# Mutational analysis of a nanobody against a Parcubacteria thioredoxin domain-containing protein

The surface covered by the starting nanobody centres on an exposed β-strand of the target, a thioredoxin domain-containing protein from the Parcubacteria group, and takes in the flanking loops and a neighbouring helix. All structures and binding outcomes here are computational estimates, and none has been measured.

Target sequence: MKLLKFGAVWCKECLVMKPMWAEIEEEIPELASEYYEADDNPEILKKYSVSDVPAFIFLDKEGTEILRLQGLQSKEELVKIVKENLDK

Starting nanobody: EVQLAESGGGLVEPGGSLRLSCAASGRTSSILTMGWGRQAPGKQRELVATIFSDGSTIYVDSVKGRFTISRDNAKNTVYLQMNSLKPEDTAVYYCNARIEIRRGRQEVSWGQGTQVTVSS

Co-folded model of the target and the binder:
């Protein structure tokens, strides 16, 4: 499983989510993730149909989208989702 | 919760046509979009065509003008009409449905796939 994180420097919700993801990634070091700044990556936003930030897209080992989250999320829910999908 | 069943794949010569079908069952009222992806050997799966609830469509550039996605709302079925097929269209084609679980969470269901082979 690979996580794609989309955010922007002007995005207030992204400022909340960044440190939350940092904590999760420290607790689950096997989580592979990539971060994309929206203003610098218009082609990647188009590829994944990302219209709003923050957005979090979960891909399986073959690059197929499993699920996506948009907006503020609780750490508890994110940890549950990561653990349920980590081996995919 | 949503099950997808594809059909219509096969072997066809370059320049030929095929029509794929995908029937959705289960909690179909939660479906936001339906569409098709494909995976060629050794490549990642790519989205090919999507039809939205308002009837609008999007296509990957490599199939524009050749492929048409359509929907029969009464049957919860989507179709992919593939014309002017090329060897590079050879792939396993997968139906997909994007489903709203809650505000801010969407999941994607995928079918089992149907093989399309374009070869002389």
């Amino acid at each position: 499983m690979k996580l794609l994180k989309f955010g922007a420097v002007w995005c207030k919700e992204c400022l909340v989510m960044k440190p939350m993801w940092a904590e999760i990634e420290e607790e689950i070091p096997e989580l592979a993730s990539e971060y994309y700044e929206a203003d610098d990556n218009p082609e990647i936003l188009k590829k994944y149909s990302v219209s709003d930030v923050p957005a979090f897209i979960f891909l399986d080992k073959e690059g197929t989208e499993i699920l996506r989250l948009q907006g503020l999320q609780s750490k508890e829910e994110l940890v549950k989702i990561v653990k349920e999908n980590l081996d995919k | 919760e949503v099950q997808l069943a594809e059909s219509g794949g096969g072997l066809v010569e370059p320049g030929g046509s095929l029509r794929l079908s995908c029937a959705a069952s289960g909690r179909t009222s939660s479906i936001l979009t339906m569409g098709w992806g494909r995976q060629a050997p050794g490549k990642q799966r790519e989205l090919v065509a999507t039809i939205f609830s308002d009837g609008s469509t999007i296509y990957v550039d490599s199939v524009k003008g050749r492929f048409t996605i359509s929907r029969d709302n009464a049957k919860n079925t989507v179709y992919l009409q593939m014309n002017s097929l090329k060897p590079e269209d050879t792939a396993v084609y997968y139906c997909n449905a994007r489903i709203e679980i809650r505000r801010g969470r969407q999941e994607v269901s995928w079918g089992q796939g149907t093989q399309v082979t374009v070869s002389s």

Numbering is sequential along each chain, not by an antibody scheme. In CDR3, binder Gly104, Gln106 and Val108 form backbone hydrogen bonds with target Gln70, Arg68 and Ile66, respectively. Binder Arg98 makes a salt bridge with target Glu65, binder Arg102 and Arg105 make salt bridges with target Glu77, and framework Trp110 rests on target Thr64. Each variant is built on, and compared with, the best design so far.

## 1. G104Y

Binder Gly104 pairs through its backbone with target Gln70. With tyrosine here, predicted affinity is lower, and the starting design stays. Tyr104 keeps the hydrogen bond and adds packing on Gln70, so the contacts do not explain the loss. The loop may need a backbone shape that glycine adopts more easily.

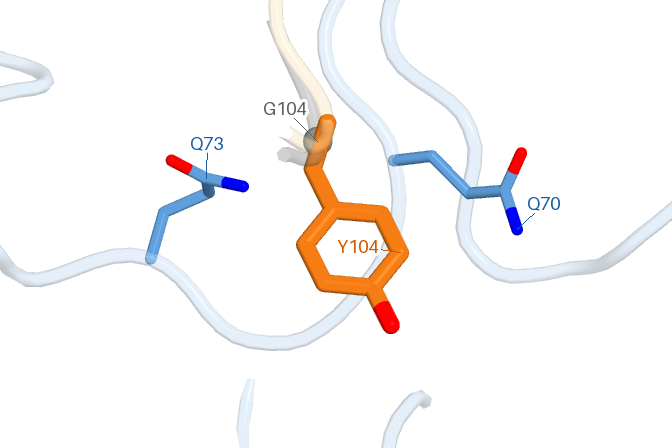
G104Y beside target Gln70 and Gln73, with the old side chain in gray, the new one in orange and target residues in blue. These views use one predicted model apiece and draw its polar contacts as dashes; the description keeps to bonds found in a majority of the models.

## 2. R98I+E107R

Binder Arg98 pairs with target Glu65 while lying near the like-charged target Arg68, and binder Glu107 touches target Leu67. Predicted binding is much weaker, and both mutations are dropped. The variant cannot be placed reliably on the target. Losing a salt bridge or bringing arginine to a hydrophobic spot could each contribute.

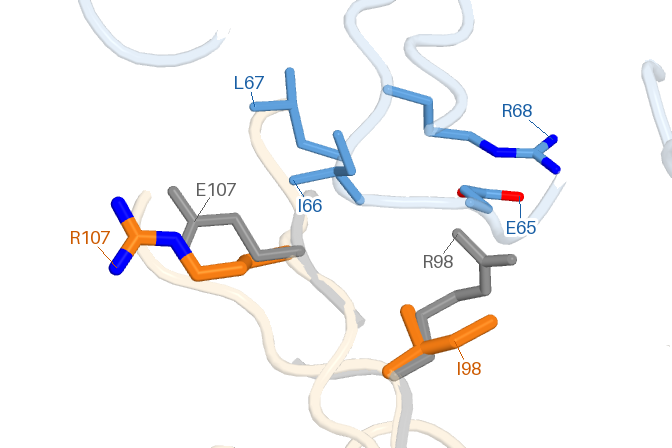
R98I+E107R laid onto the earlier design's pose, with target Glu65, Ile66, Leu67 and Arg68.

## 3. R105F

In CDR3, Arg105 lies against target Leu69 and Ile81 and forms a salt bridge with target Glu77. Phenylalanine is predicted to be beneficial and is carried forward. Phe105 contacts target Leu67, Leu69 and Ile81, while binder Glu107 loses its packing on Leu67. Covering this hydrophobic patch appears to be worth more than the salt bridge.

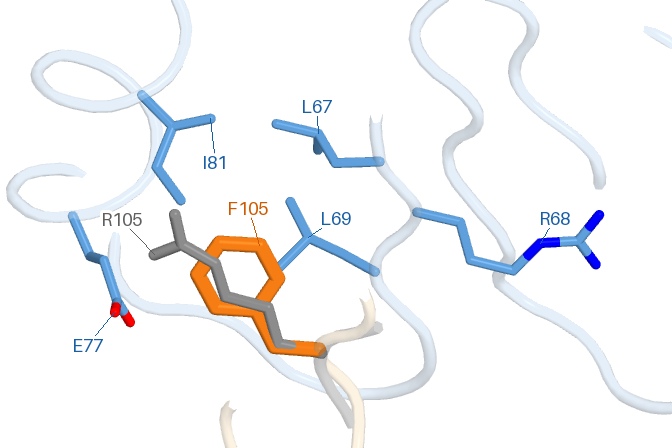
R105F with target Leu67, Arg68, Leu69, Glu77 and Ile81.

## 4. S30G+F105V

Ser30, in CDR1, has no consistent target contact, whereas Phe105 covers the hydrophobic patch. Predicted affinity is higher, making this the best design so far.

Gly30 also makes no consistent contact, and Val105 retains target Leu69 and Ile81. The binder shifts: its framework Leu47 now meets target Tyr48, and in CDR2, Thr50 hydrogen-bonds to target Ser49 and Phe52 contacts target Ser51. The Arg98 salt bridge and a hydrogen bond from binder Arg102 to target Gln73 are lost. This second contact area may explain the gain, though neither mutation can be credited alone.

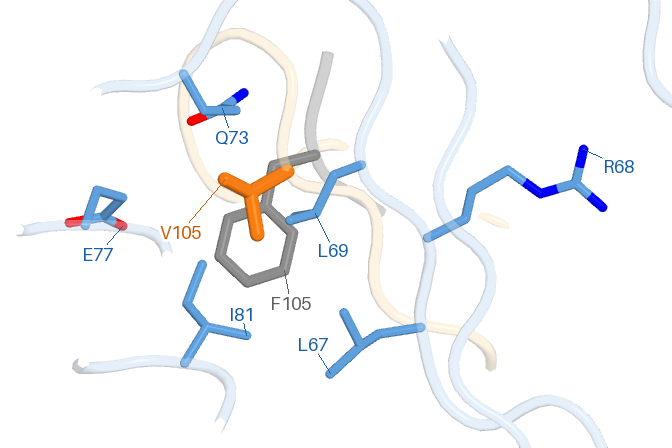
F105V with target Leu67, Leu69, Glu77 and Ile81 among the surrounding residues.

## 5. I58P+R102Q

Ile58, in CDR2, rests on target Lys46 and Ser49, and binder Arg102 pairs with target Glu77. The two mutations are predicted to be strongly deleterious and are not kept. Pro58 loses contact, Gln102 only grazes Glu77, and the new contacts of binder Leu47, Thr50 and Phe52 disappear. Proline may distort CDR2, while neutral glutamine cannot replace the charge pair.

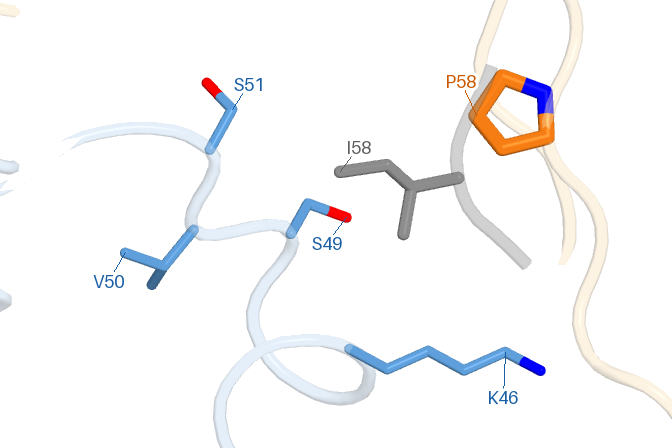
I58P with target Lys46, Ser49, Val50 and Ser51.

## 6. F52W+I58V

Binder Phe52 contacts target Ser51, and Ile58 contacts target Lys46 and Ser49. Predicted binding is weaker, so both original residues stay. Trp52 only brushes Ser49, Val58 makes no consistent contact, and binder Thr50 loses its hydrogen bond. This shallow contact area seems sensitive to side-chain size, even among similar residues.

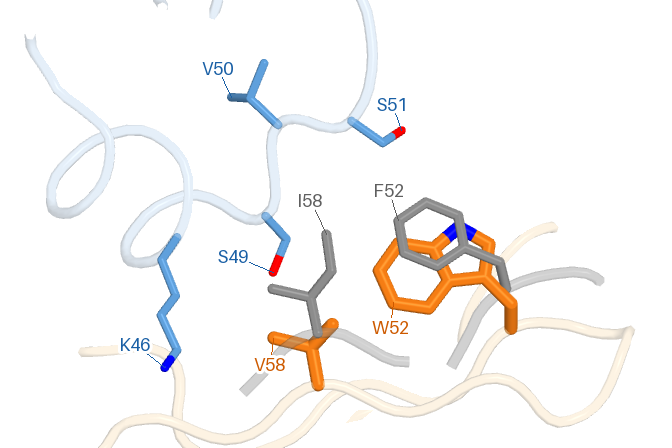
F52W+I58V with target Lys46, Ser49, Val50 and Ser51.

## 7. E107L

Binder Glu107 now makes only marginal contact with target Ile66 and Leu67. Leucine gives much lower predicted affinity and is not adopted here. Leu107 packs against Leu67 and the salt bridge from binder Arg98 to target Glu65 returns, but binder Leu47, Thr50 and Phe52 lose their contacts. In this background, a local gain apparently comes at the expense of the second contact area.

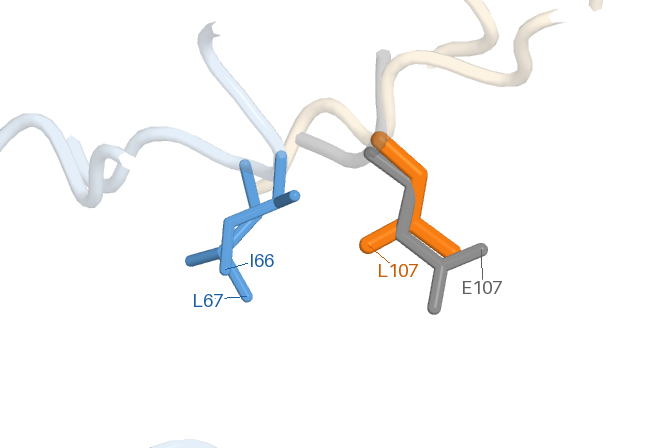
E107L with target Ile66 and Leu67.

## 8. R98K+R102K

Binder Arg98 lies against target Arg68 despite their like charges, and Arg102 pairs with target Glu77. With two lysines, predicted binding is far weaker, and the variant is discarded. No reliable binding arrangement emerges. Because charge is conserved, arginine's shape or hydrogen bonding may matter at one or both positions.

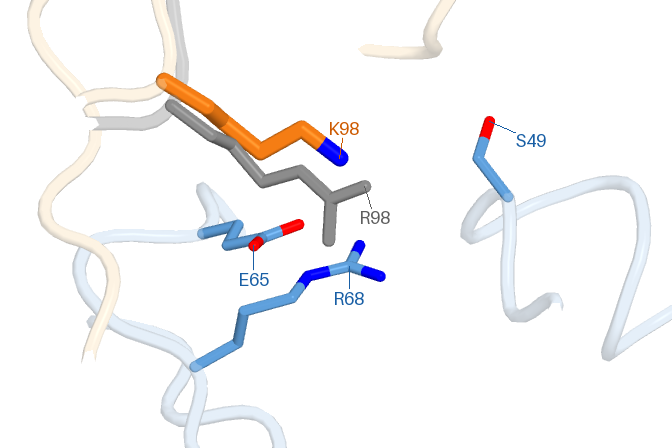
R98K with target Ser49, Glu65 and Arg68.

## 9. S53R

Ser53, in CDR2, has no regular partner on the target. The mutation is predicted to be neutral, and serine is retained. Arg53 finds no partner either, consistent with a position outside the interface.

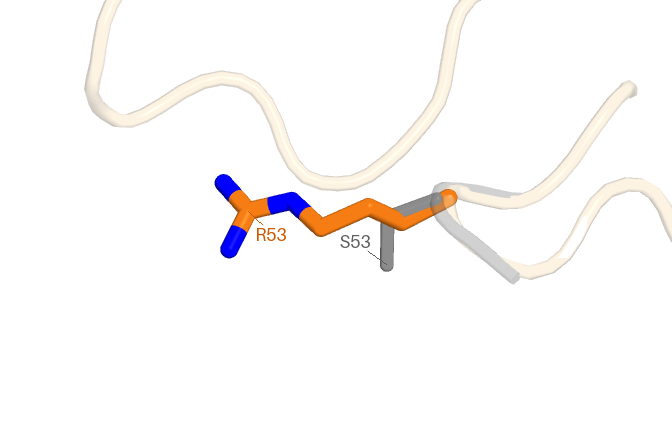
S53R, with no target residue close enough to be drawn.

## 10. T50S+F52Q

Binder Thr50 hydrogen-bonds to and packs against target Ser49, while Phe52 contacts target Ser51. Predicted affinity is much lower, and neither mutation is kept. Both new residues disengage, binder Leu47 leaves target Tyr48, and binder Ile58 leaves Ser49, although the Arg98 salt bridge returns. Serine still has a hydroxyl, which suggests that the threonine methyl, the aromatic ring or both help seat CDR2.

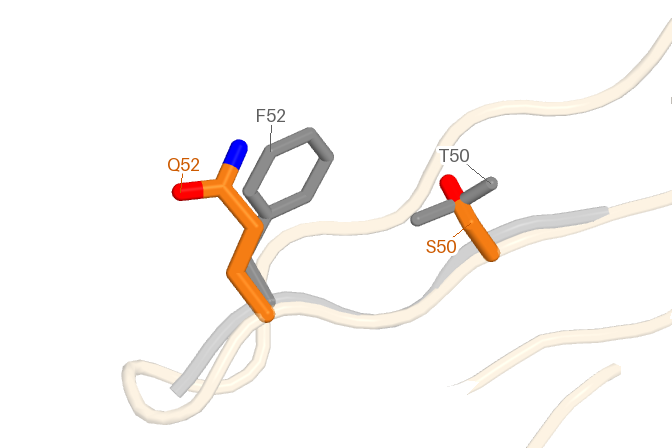
T50S+F52Q, with the old binder laid onto the new pose and no target residue close enough to be drawn.

## 11. R98G

Binder Arg98 sits against the positively charged target Arg68. Removing its side chain leaves predicted affinity about the same, and the best design so far stands. Gly98 makes no consistent contact. Arginine thus seems dispensable in this pose, perhaps because repulsion offsets its packing.

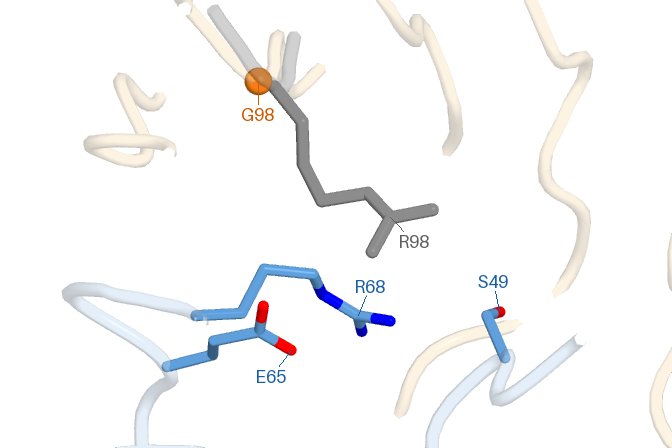
R98G with target Ser49, Glu65 and Arg68.

## 12. R103S

Arg103, in CDR3, just reaches target Gln73. Predicted binding is essentially unchanged with serine, which is not carried forward. Ser103 makes a backbone hydrogen bond to Gln73, but the long, charged side chain appears to have contributed little.

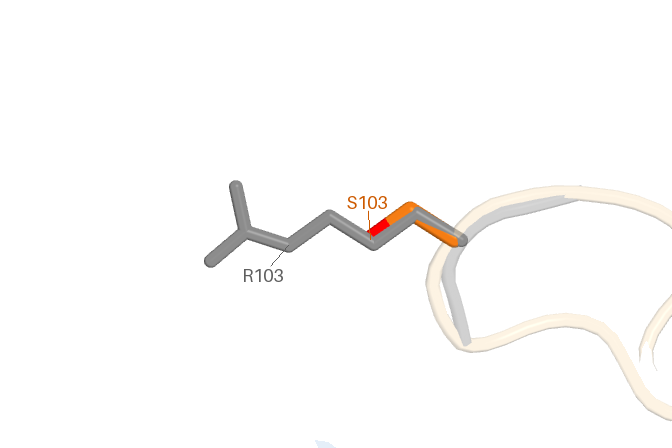
R103S, with no target residue close enough to be drawn.

## 13. L32A+R98N+R103P+E107L

Leu32, in CDR1, has no consistent target contact. Binder Arg98 lies against target Arg68, Arg103 grazes target Gln73, and Glu107 grazes target Ile66 and Leu67. Together the mutations are predicted to be beneficial, and all four are carried forward.

Leu107 packs on Leu67, this time with the second contact area intact. Asn98 lightly touches target Glu65 and Arg68 without the charge repulsion, Pro103 stays marginal to Gln73, and Ala32 remains out of contact. Proline may also stiffen the loop. No single mutation can be credited, but the contrast with variant 7 suggests that the effect of Leu107 depends on the accompanying changes.

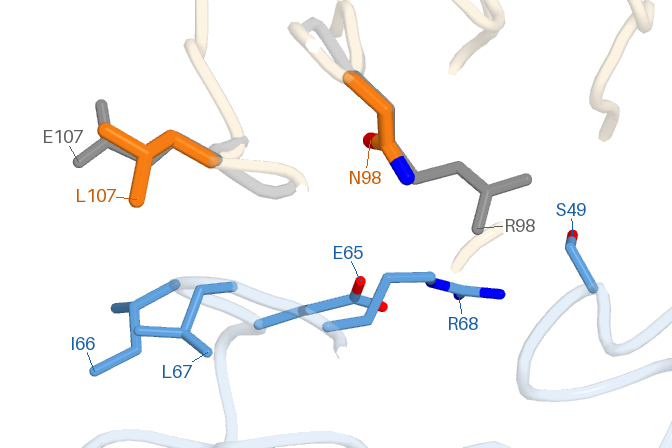
R98N+E107L with target Ser49, Glu65, Ile66, Leu67 and Arg68.

## 14. I58Q+G104Y

Binder Ile58 now spans target Lys46, Ser49 and Ser51, and the Gly104 backbone bonds to target Gln70 and Gln73. Predicted binding is much weaker, and the pair is dropped. Gln58 trades its packing for a hydrogen bond to Ser49, and Tyr104 keeps only the Gln70 bond. Binder Thr50 loses its hydrogen bond, and framework Gln44 loses its contacts with target Glu62. Disturbing both contact areas probably accounts for the size of the drop.

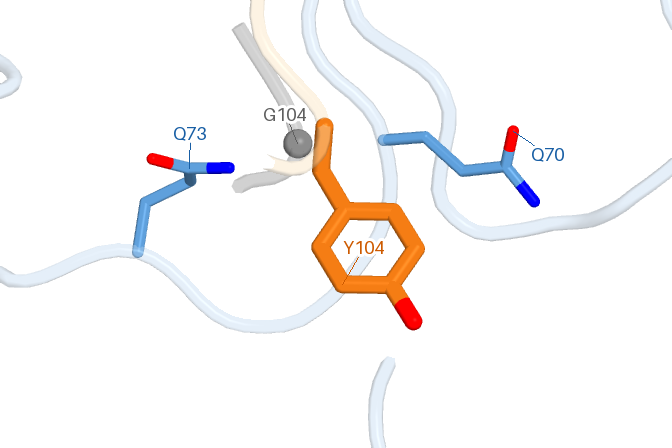
G104Y with target Gln70 and Gln73.

## 15. T50I

The side chain of binder Thr50 hydrogen-bonds to target Ser49 and packs against it. Isoleucine is predicted to be strongly deleterious, so threonine stays. Ile50 scarcely reaches Ser49, and binder Gln44 and Leu47 separate from target Glu62 and Tyr48. Isoleucine keeps the branching but is larger and lacks the hydroxyl, suggesting that a small polar residue anchors this area.

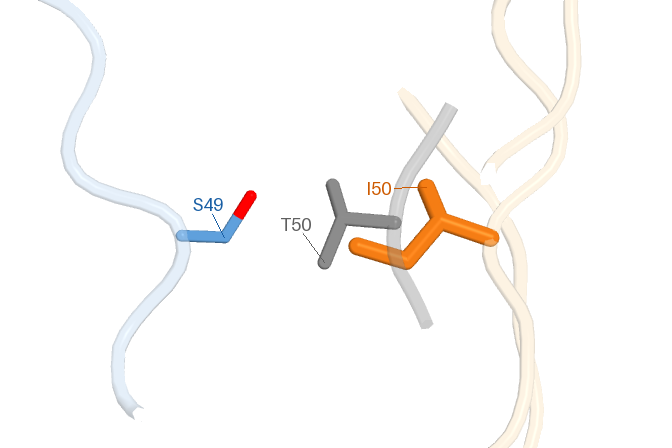
T50I with target Ser49.

## 16. I58L+P103A

Binder Ile58 covers target Lys46, Ser49 and Ser51, while Pro103 lightly touches target Gln73. The variant has lower predicted affinity and is set aside. Leu58 reaches only Ser49, binder Thr50 loses its packing there, and Ala103 remains marginal. Isoleucine's shape may fit better, although a more flexible CDR3 could also contribute.

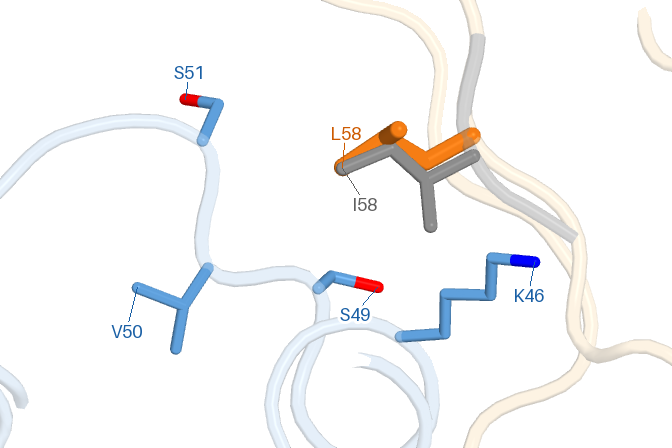
I58L with target Lys46, Ser49, Val50 and Ser51.

## 17. N98Y+R102K+G104N+V108F

Binder Asn98 grazes target Glu65 and Arg68, Arg102 pairs with target Glu77, and Gly104 bonds to target Gln70 and Gln73. Binder Val108 lies across target Glu65, Ile66 and Leu67, with a backbone bond to Ile66. Predicted binding is far weaker, and none of the mutations is kept. The modelled placement is too uncertain to assign contacts or a cause, though larger side chains may crowd the paired strands.

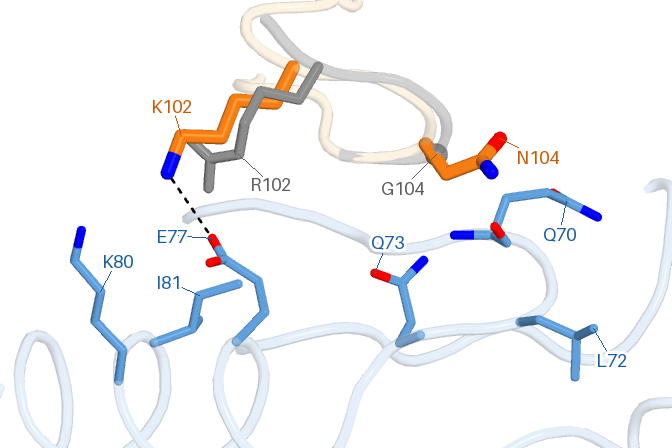
R102K+G104N with target Gln70, Gln73, Glu77 and Ile81 among the surrounding residues.

## 18. R102N+V108G

Binder Arg102 supplies the salt bridge to target Glu77, and Val108 packs along target Glu65 to Leu67. Predicted affinity is much lower, and the original residues remain. Asn102 loses contact, and Gly108 keeps only the backbone bond to target Ile66. A new hydrogen bond from binder Asn98 to Glu65 apparently cannot offset the lost charge pair and packing.

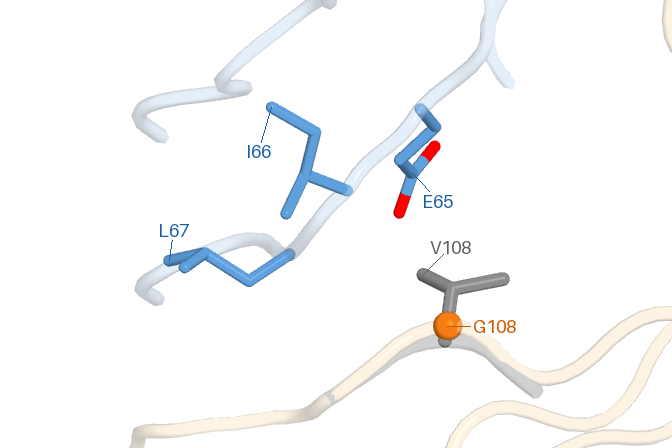
V108G with target Glu65, Ile66 and Leu67.

## 19. G104Y

Binder Gly104 makes backbone hydrogen bonds to target Gln70 and Gln73. Tyrosine alone is predicted to be deleterious in this background too, and glycine stays. Tyr104 keeps the Gln70 bond and packs on that residue but loses the Gln73 bond. As in variant 1, extra packing brings no benefit, consistent with a turn that suits glycine.

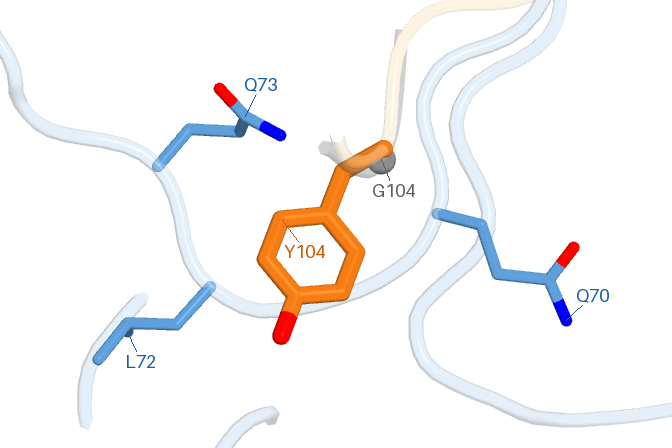
G104Y with target Gln70, Leu72 and Gln73.

## The final design and what the target favors

Variant 13 is the best overall. It carries S30G+L32A+R98N+R103P+R105V+E107L, and its predicted binding is much stronger than that of the starting nanobody, with a confidently modelled interface.

Final nanobody: EVQLAESGGGLVEPGGSLRLSCAASGRTSGIATMGWGRQAPGKQRELVATIFSDGSTIYVDSVKGRFTISRDNAKNTVYLQMNSLKPEDTAVYYCNANIEIRPGVQLVSWGQGTQVTVSS

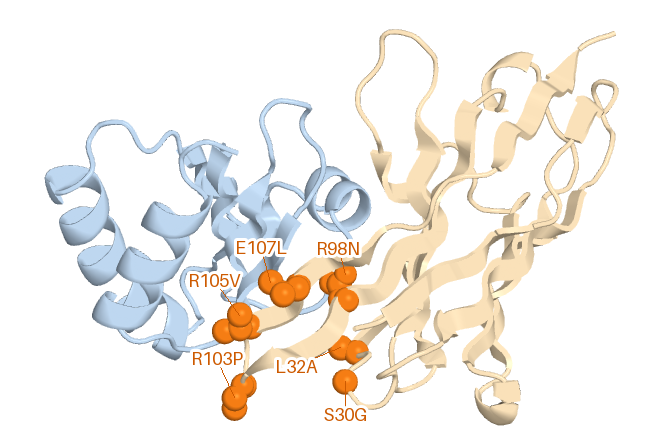
The final complex, with the target in pale blue, the binder in pale orange and side chains that differ from the start as orange spheres.

The predictions favor a CDR3 that pairs with the target strand through the backbones of binder Gly104, Gln106 and Val108. Compact hydrophobic side chains suit this stretch: binder Val105 on target Leu69, Val108 along target Glu65 to Leu67 and, in the right background, Leu107 on Leu67. Binder Arg102 supplies a salt bridge to target Glu77. Every variant replacing it has much weaker predicted binding, although each carries other mutations.

They also favor a second contact area around target Lys46 to Ser51. This calls for a small hydroxyl-bearing residue at binder position 50, as in threonine, supported by the nonpolar Phe52, Ile58 and Leu47. Framework Gln44, Arg45 and Trp110 cover the target loop from Glu62 to Glu65, and binder Asp61 pairs with target Lys46.

Binder positions 53, 98 and 103 each tolerate a substitution with little predicted change. The changes to avoid are a bulky residue at 104, a hydrophobic replacement for Thr50, and any local gain in packing that pulls CDR2 and the framework away from the target.